Substitutions in a minibinder against a DUF4286 protein

The target was a DUF4286 domain-containing protein from Cytophagales.

Target sequence: MILYNVTVAIEKTVEEDWKVWMRDIHIPEVMATGAFVEHKFFRVMKEEEESSSYSIQYFAENHSKLQTYLGQHAPGLQQKAGDAFPGKFAAFRTLLQEVE

Starting binder sequence: SHSKAMKLFLRGYEKWKDNPVIGEALKLKMEMGAVSESMLESILDKPEYEGLSDEEAADKLTEDFIKKYMLN

In silico complex, binder last:
């Protein structure tokens, strides 16, 4: 299993709208690509004055499924996020491999 | 970190650390060990860095890193 982890810092002023958009639009669109078999959506348990941070975890069965997502789907979906919340978030990605 | 690339990055980070989303995301990425010397060197090797002072390179490196890895 490969974990594609997206960490997002979001301004508190738009956090509630962003969570609704993530739940109702963005995460469903990511899952609809067929690249991932499961997802998890966590808030980072750290208090900051002006932002909240989240982890969105997408689980791919193998590296090939993840590479197809990154090459074919990720640019368009990332552009949609930037268009929906311009200047309101920053994000980074971490790839984790399950240890047997 | 003790590499020149990492020292330049940390110097540039000081100008971003109080940004509520970029500063926080950079801090989290560094805490996770997800900023590598190879990432920074791939940026510093670009011809746009030739002739820059350390201060100019630090600012440009951090801006280019944010644009490449963190705004989408």
């Amino acid at each position: 299993m490969i974990l594609y982890n997206v960490t997002v810092a979001i301004e508190k002023t738009v956090e509630e709208d962003w969570k609704v958009w993530m739940r109702d639009i963005h995460i469903p669109e990511v899952m609809a690509t067929g690249a991932f078999v499961e997802h998890k959506f966590f808030r980072v348990m750290k208090e900051e004055e002006e932002s909240s941070s989240y982890s969105i975890q997408y689980f791919a069965e193998n590296h090939s499924k993840l590479q197809t997502y990154l090459g074919q789907h990720a640019p368009g979906l990332q552009q949609k996020a930037g268009d929906a919340f311009p200047g309101k978030f920053a994000a980074f990605r971490t790839l984790l491999q399950e240890v047997e | 970190s003790h590499s020149k690339a990492m020292k330049l990055f940390l110097r540039g980070y000081e100008k971003w650390k109080d940004n509520p989303v970029i500063g926080e995301a950079l801090k989290l990425k560094m805490e996770m060990g997800a900023v590598s010397e190879s990432m920074l060197e791939s940026i510093l090797d670009k011809p746009e860095y030739e002739g820059l002072s350390d201060e100019e390179a630090a600012d440009k490196l951090t801006e280019d890193f944010i644009k490449k890895y963190m705004l989408n």

All structures here were computed, so every effect on binding should be read as a prediction rather than a measurement.

The first variant put serine in place of the binder's Glu24, a helix 2 residue that touched target Ala9 and Glu48 and formed a salt bridge with target Lys46. The substitution was predicted to be neutral. Serine hydrogen-bonded to target Glu48 and Ser51, and these bonds, with relief from the repulsion between two glutamates, probably offset the lost salt bridge. The starting design remained the parent, the best design so far and the basis of the next variant.

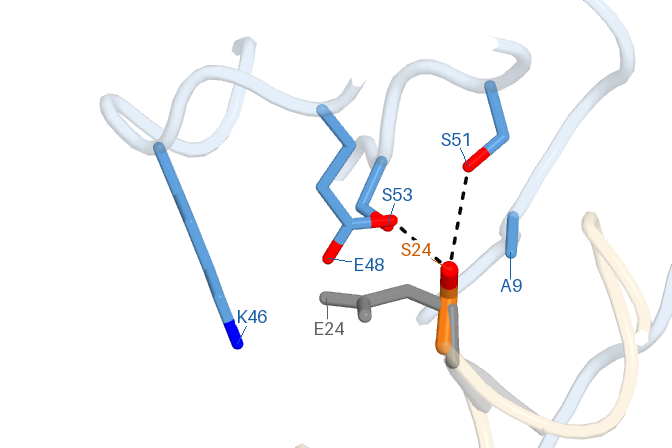
Serine (orange) in place of binder Glu24 (gray), with target Ala9, Lys46, Glu48 and Ser51 in blue. Each close-up shows one of several predicted models, with close polar atoms joined by dashes; the text goes by what most predictions agree on, which may be fewer bonds.

Serine in place of Glu24 was then paired with aspartate in place of Pro20, a loop residue that rested against target Glu50 and hydrogen-bonded through its backbone to target Ser51. This variant was a poorer predicted binder. Both new residues bonded to Ser51, and binder Glu31 gained a salt bridge with target Lys46, but Asp20 brought negative charge near target Glu11 and Glu50. Since serine alone had been neutral, the aspartate was the likely cause.

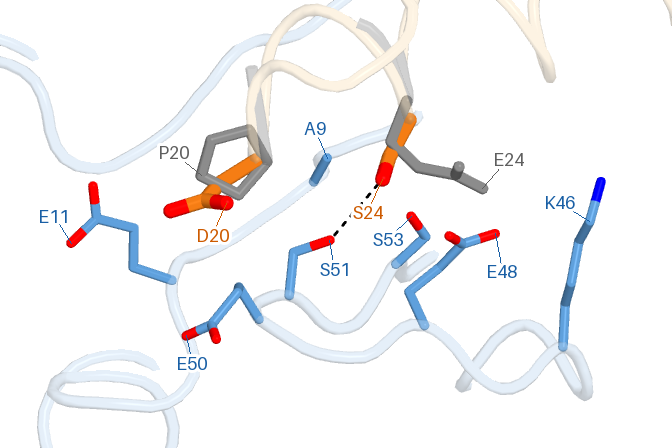
Aspartate in place of Pro20 and serine in place of Glu24, with target Glu11, Lys46, Glu50 and Ser51.

Next came phenylalanine in place of Val21 and lysine in place of Met32, both in helix 2. The valine nestled among target Ala9, Ile10, Glu11, Lys88 and Phe89, while the methionine touched target Phe92. The pair was expected to reduce affinity greatly. The binder could not be placed reliably, so crowding by the larger ring and an unwelcome charge beside Phe92 were only possibilities.

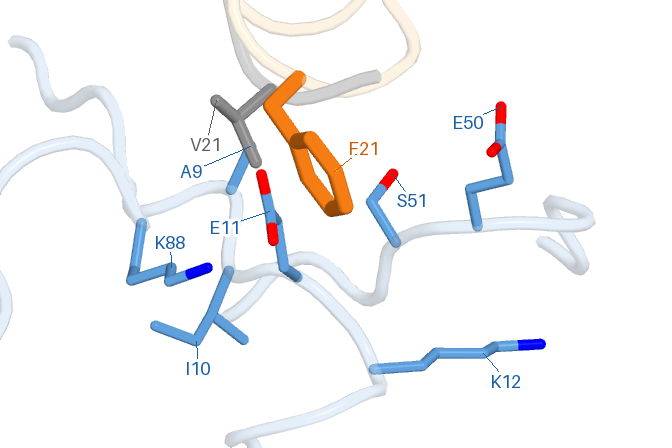
Phenylalanine in place of Val21, with the variant overlaid on the parent's pose near target Ala9, Ile10, Glu11 and Lys88.

Alanine in place of Tyr69 shortened a helix 4 residue that only grazed target Ala91 and Phe92. It was predicted to be strongly deleterious, and no dependable binding arrangement emerged. The tyrosine's slight target contacts did not explain this; it may have supported the binder's own fold or the adjoining tail.

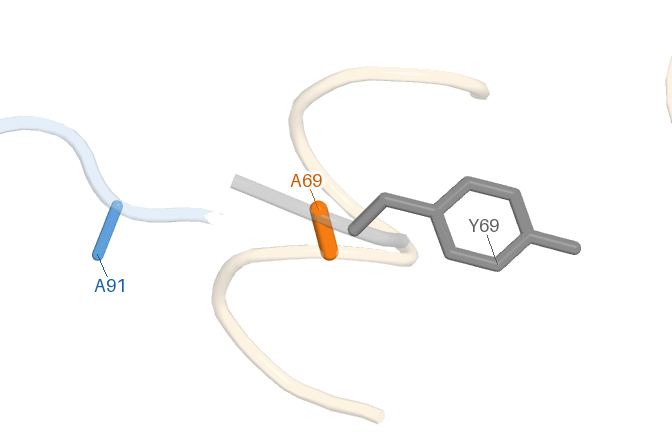
Alanine in place of Tyr69, with the variant overlaid on the parent's pose beside target Ala91.

Another variant carried threonine in place of Glu24 and leucine in place of Met70. The glutamate lay by target Ala9, Lys46 and Glu48, while the methionine, in the C-terminal tail, touched target Phe92 and shared a backbone hydrogen bond with target Ala91. This was a better predicted binder and became the parent. Leu70 kept the methionine's contacts, Thr24 touched Ala9 and bonded to target Ser51, and binder Glu31 took over the salt bridge with Lys46. Threonine's methyl and hydroxyl groups plausibly suited this mixed surface, though neither substitution was tested alone.

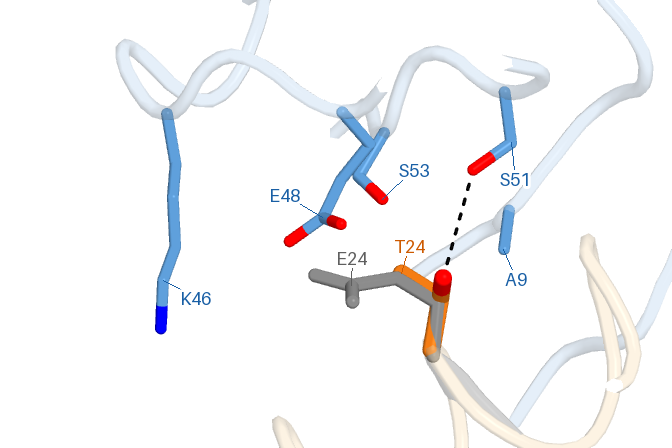
Threonine in place of Glu24, with target Ala9, Lys46, Glu48 and Ser51.

Glycine in place of Leu70 removed the side chain from a residue that met target Phe92 and bonded to the backbone of target Ala91. The change was expected to hurt badly. Gly70 made no lasting contact with the target. Glycine can form the same backbone bond, so its flexibility and lack of a packing surface probably let the tail loosen.

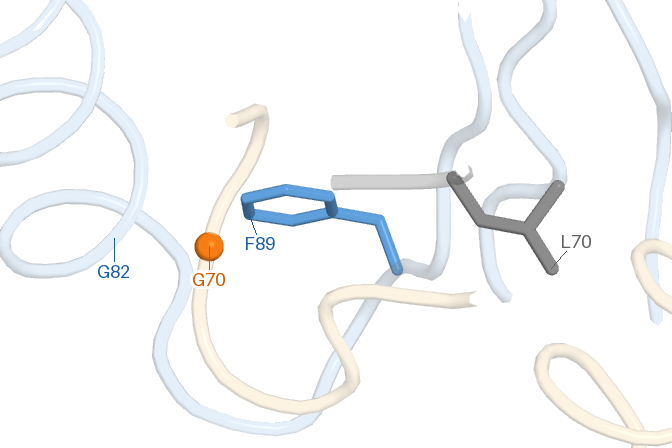
Glycine in place of Leu70, with the parent overlaid on the new pose near target Gly82 and Phe89.

Leucine was tried in place of Pro20, the loop residue touching target Glu50 and bonded to target Ser51. The result was a much poorer predicted binder. Leucine kept both interactions and also reached target Glu11, so the contacts did not account for the loss. Proline's rigid ring may have helped shape the entry into helix 2.

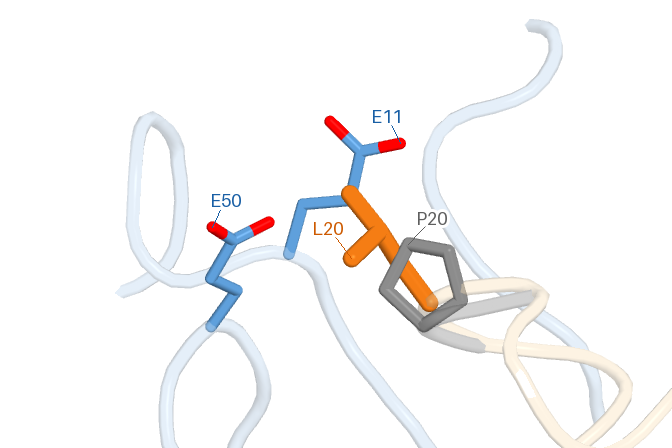
Leucine in place of Pro20, with target Glu11 and Glu50.

Alanine in place of Lys29 trimmed a helix 2 side chain lying against target Phe92. This was expected to enhance affinity and was carried forward. Ala29 still touched the ring, and binder Ala34 joined it as binder Leu70 lost that contact. Removing a flexible, charged group may have let the binder settle more comfortably around the nonpolar ring.

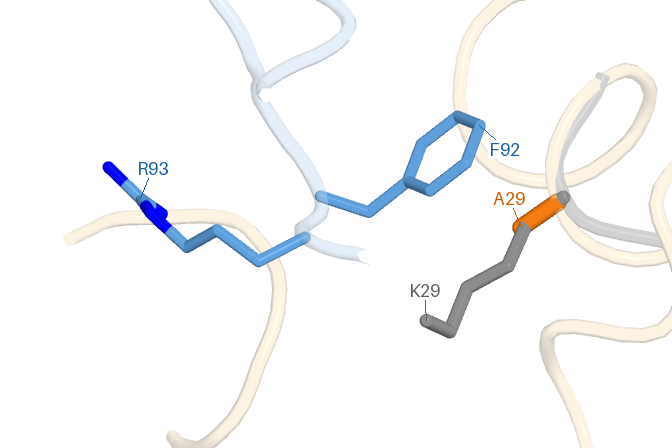
Alanine in place of Lys29, with target Phe92 and Arg93.

One helical turn away, glycine in place of Ala25 removed a methyl group that contacted target Ala90. The substitution was predicted to be deleterious. Gly25 lost that contact and only brushed target Ala9 and Phe92. It probably left a small gap, and glycine also tends to destabilize helices.

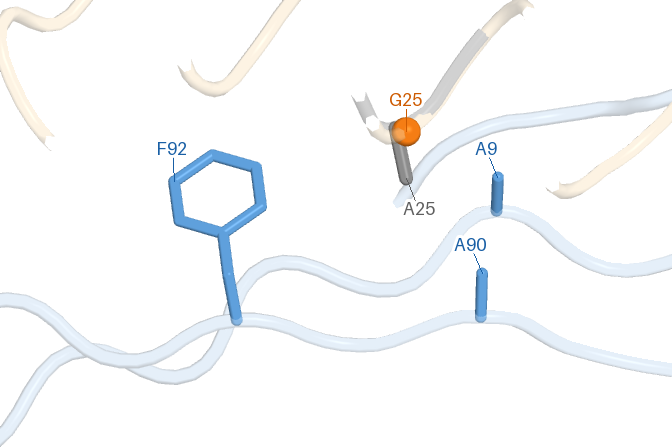
Glycine in place of Ala25, with target Ala9, Ala90 and Phe92.

Valine went in place of Leu70, whose contact in this parent was the backbone bond to target Ala91. Affinity was expected to stay about the same, and the parent kept its leucine. Valine preserved the bond and touched target Ala90, suggesting that a smaller nonpolar side chain could steady the tail about as well.

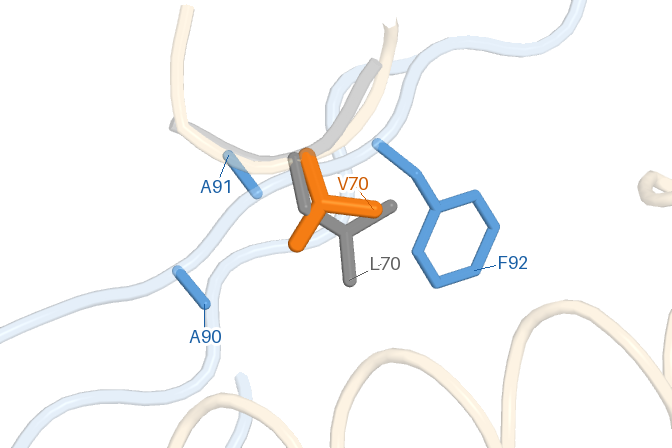
Valine in place of Leu70, with target Ala90, Ala91 and Phe92.

Methionine in place of Ala25 came with threonine in place of Met32; the old residues touched target Ala90 and Phe92, respectively. Together they were expected to reduce affinity sharply. Met25 spread across target Thr7, Val8, Ala9, Ala90 and Phe92, while Thr32 found no stable partner. Binder Leu28 also left Phe92, and binder Met39, Tyr69 and Leu70 met it instead. The added contacts may have reflected a disturbed fit, for which either substitution could have been responsible.

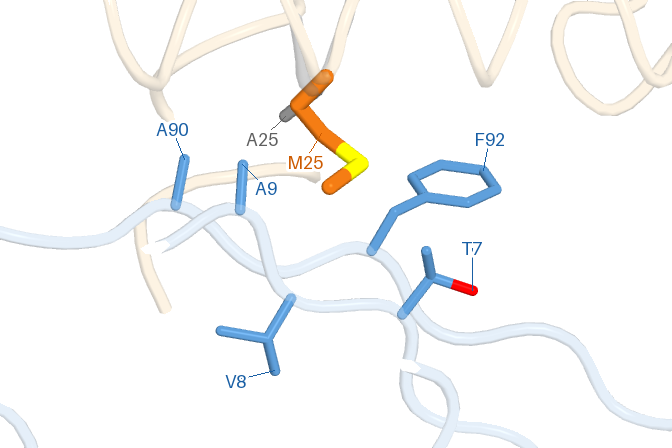
Methionine in place of Ala25, with target Thr7, Val8, Ala9, Ala90 and Phe92.

Phenylalanine in place of Val21 was next combined with glutamine in place of Leu70. The valine sat between target Ala9 to Glu11 and target Lys88 and Phe89, and the leucine bonded to the backbone of target Ala91. This was a far poorer predicted binder, with no trustworthy placement on the target. Both variants containing Phe21 had behaved this way, hinting that the ring was too large, although each carried a second change.

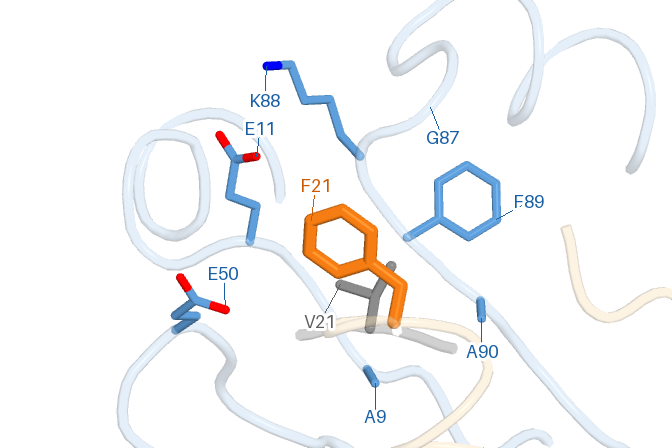
Phenylalanine in place of Val21, with target Ala9, Glu11, Lys88 and Phe89.

Histidine in place of Leu28 and proline in place of Ala29 altered two helix 2 neighbors that both touched target Phe92. The combination was predicted to be highly deleterious. Pro29 stayed against the ring, but His28 instead met target Thr7 and hydrogen-bonded to target Ser53. Binder Met32 lost Phe92 as binder Met39 and Tyr69 gained it, and binder Val21 lost target Ala9 and Ile10. Proline could have distorted the helix, and the more polar histidine could have weakened the packing around Phe92.

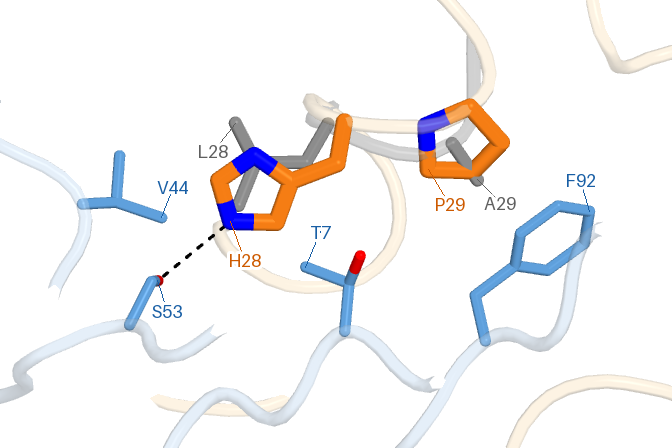
Histidine in place of Leu28 and proline in place of Ala29, with target Thr7, Val44, Ser53 and Phe92.

In the tail, arginine was put in place of Leu70, the backbone partner of target Ala91. This was expected to hurt. Arg70 gave up that bond to lie against target Gln78 and hydrogen-bond with it. Binder Leu71 gained contact with target Phe92, while binder Asn72 lost its backbone bond to target Arg93. The long, charged side chain seemed to draw the tail into a less favorable position.

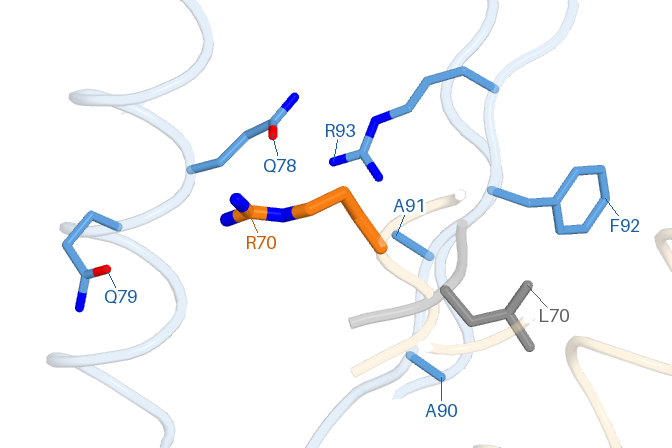
Arginine in place of Leu70, with target Gln78, Ala91, Phe92 and Arg93.

Methionine in place of Ala25 was then paired with alanine in place of Leu28, residues that had contacted target Ala90 and Phe92, respectively. The variant was a poorer predicted binder. Met25 reached target Thr7 to Ala9 and Ala90 to Phe92, and binder Ala28 and Leu70 both touched Phe92. However, binder Thr24 lost its bond to target Ser51, and binder Glu31 its salt bridge with target Lys46. One reading was that shifting bulk along the helix pushed these polar partners apart.

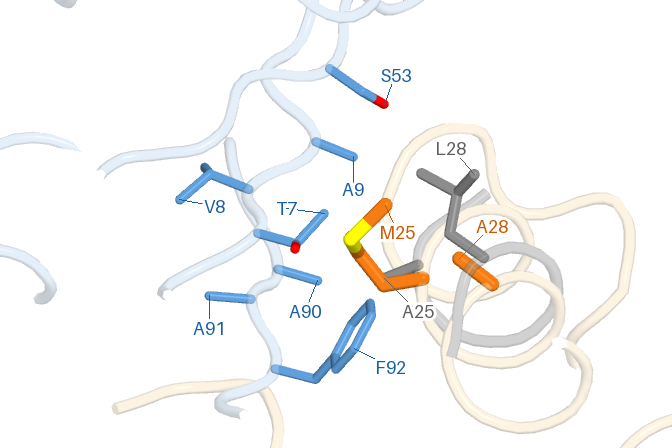
Methionine in place of Ala25 and alanine in place of Leu28, with target Thr7, Ala9, Ala90 and Phe92.

Arginine in place of Val21 was accompanied by histidine in place of Asn72. The valine occupied its niche by target Ala9, Ile10 and Phe89, and the asparagine's backbone bonded to target Arg93. These substitutions were expected to reduce affinity substantially. His72 kept the bond. Arg21 formed a salt bridge with target Glu11, bonded to the backbone of target Gly87 and touched target Lys88 and Phe89, but no longer met Ala9 or Ile10. The new polar interactions may have been a poor exchange for compact nonpolar packing, though histidine could also have contributed.

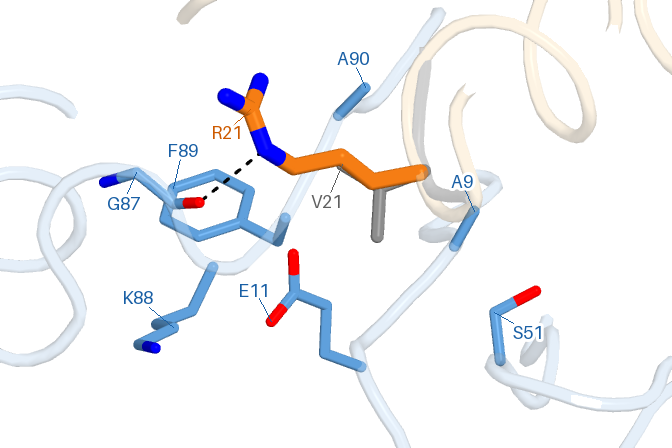
Arginine in place of Val21, with target Ala9, Glu11, Gly87, Lys88 and Phe89.

A further variant had methionine in place of Ala29, which touched target Phe92, and alanine in place of Leu71, which only skimmed target Phe89. It was predicted to be beneficial and became the parent. Met29 lay against Phe92, and Ala71 made a backbone bond to target Arg93. Binder Leu70 traded its bond with target Ala91 for contact with Phe92, and binder Asn72 reached Phe89, while binder Ala25 and Ala34 lost target Ala90 and Phe92, respectively. The gain could have come from methionine's larger nonpolar surface, the rearranged tail, or both.

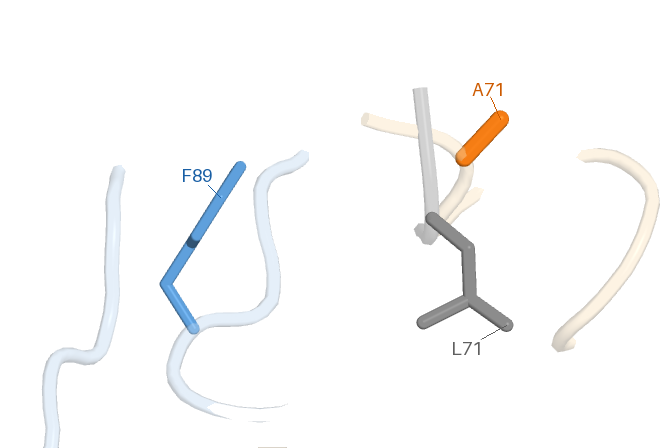
Alanine in place of Leu71, with target Phe89.

Leucine was then put in place of both Ala71 and Asn72. Each old residue bonded through its backbone to target Arg93, and the asparagine also touched target Gln78, Gly82 and Phe89. The pair was expected to help, and both were carried forward. Leu71 rested against target Gln78, Ala91 and Arg93 and formed a backbone-to-backbone bond with Ala91. Leu72 and binder Ala25 touched target Ala90, while binder Leu70 left target Phe92. Leucine at position 71 had made little contact earlier, so its new role probably depended on the residues around it.

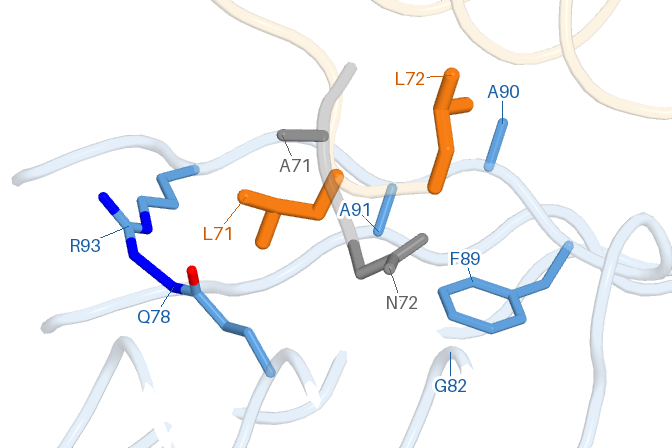
Leucine in place of both Ala71 and Asn72, with target Gln78, Phe89, Ala90, Ala91 and Arg93.

Valine in place of Pro20 was combined with leucine in place of Met29. The proline touched target Glu11 and Glu50 and bonded to target Ser51, while the methionine met target Phe92. This variant was expected to reduce affinity. Val20 touched Glu50 and Ser51 but lacked the hydrogen bond and the Glu11 contact; Leu29 kept Phe92, joined by binder Leu70. A change in loop shape would fit the earlier proline replacements, but the two substitutions were not separated.

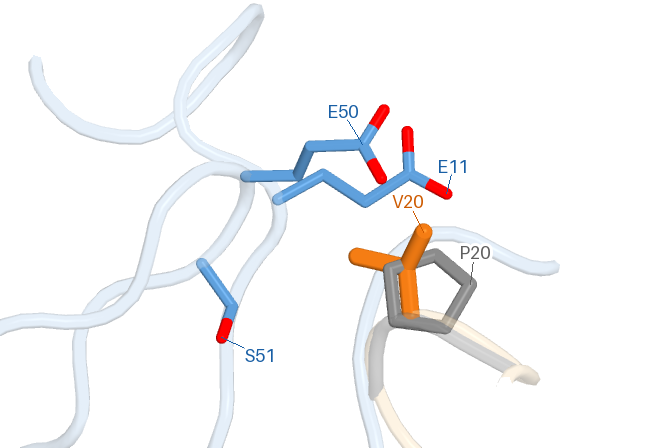
Valine in place of Pro20, with target Glu11, Glu50 and Ser51.

The best design overall had threonine in place of Glu24, methionine in place of Lys29, and leucine in place of both Met70 and Asn72, with Leu71 restored. It was a far better predicted binder than the starting design, and its interface was modeled with confidence.

Final binder sequence: SHSKAMKLFLRGYEKWKDNPVIGTALKLMMEMGAVSESMLESILDKPEYEGLSDEEAADKLTEDFIKKYLLL

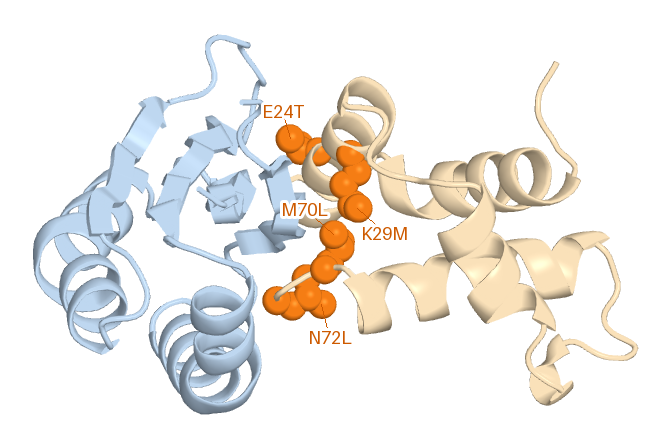
The final complex, with the target in pale blue, the binder in pale orange and the side chains that differ from the start as orange spheres.

The predictions favored a binder that laid a mostly nonpolar helix face across the target strands bearing Ala9 and Phe89 to Phe92. On the binder, that meant compact valine at position 21, alanine at 25, and Leu28, Met29 and Met32 around the target's Phe92 ring. Along the polar edge, the favored design used the Pro20 backbone and Thr24 to hydrogen-bond with target Ser51, and Glu31 to pair with target Lys46. The predictions also favored keeping binder Tyr69 and a nonpolar tail, with leucine at 70 (valine was tolerated in an earlier parent) and leucines at 71 and 72 lying along target Ala90 to Arg93.

They disfavored replacing the binder's Pro20, glycine at 25 or 70, and arginine at 70. With less certainty, because the changes came in pairs, they also disfavored bulky residues at 21 or 25, polar or charged residues at 28 or 32, and proline at 29. Side chains that fit their sites and preserved the binder's shape generally fared better in the models than those that simply touched more of the target.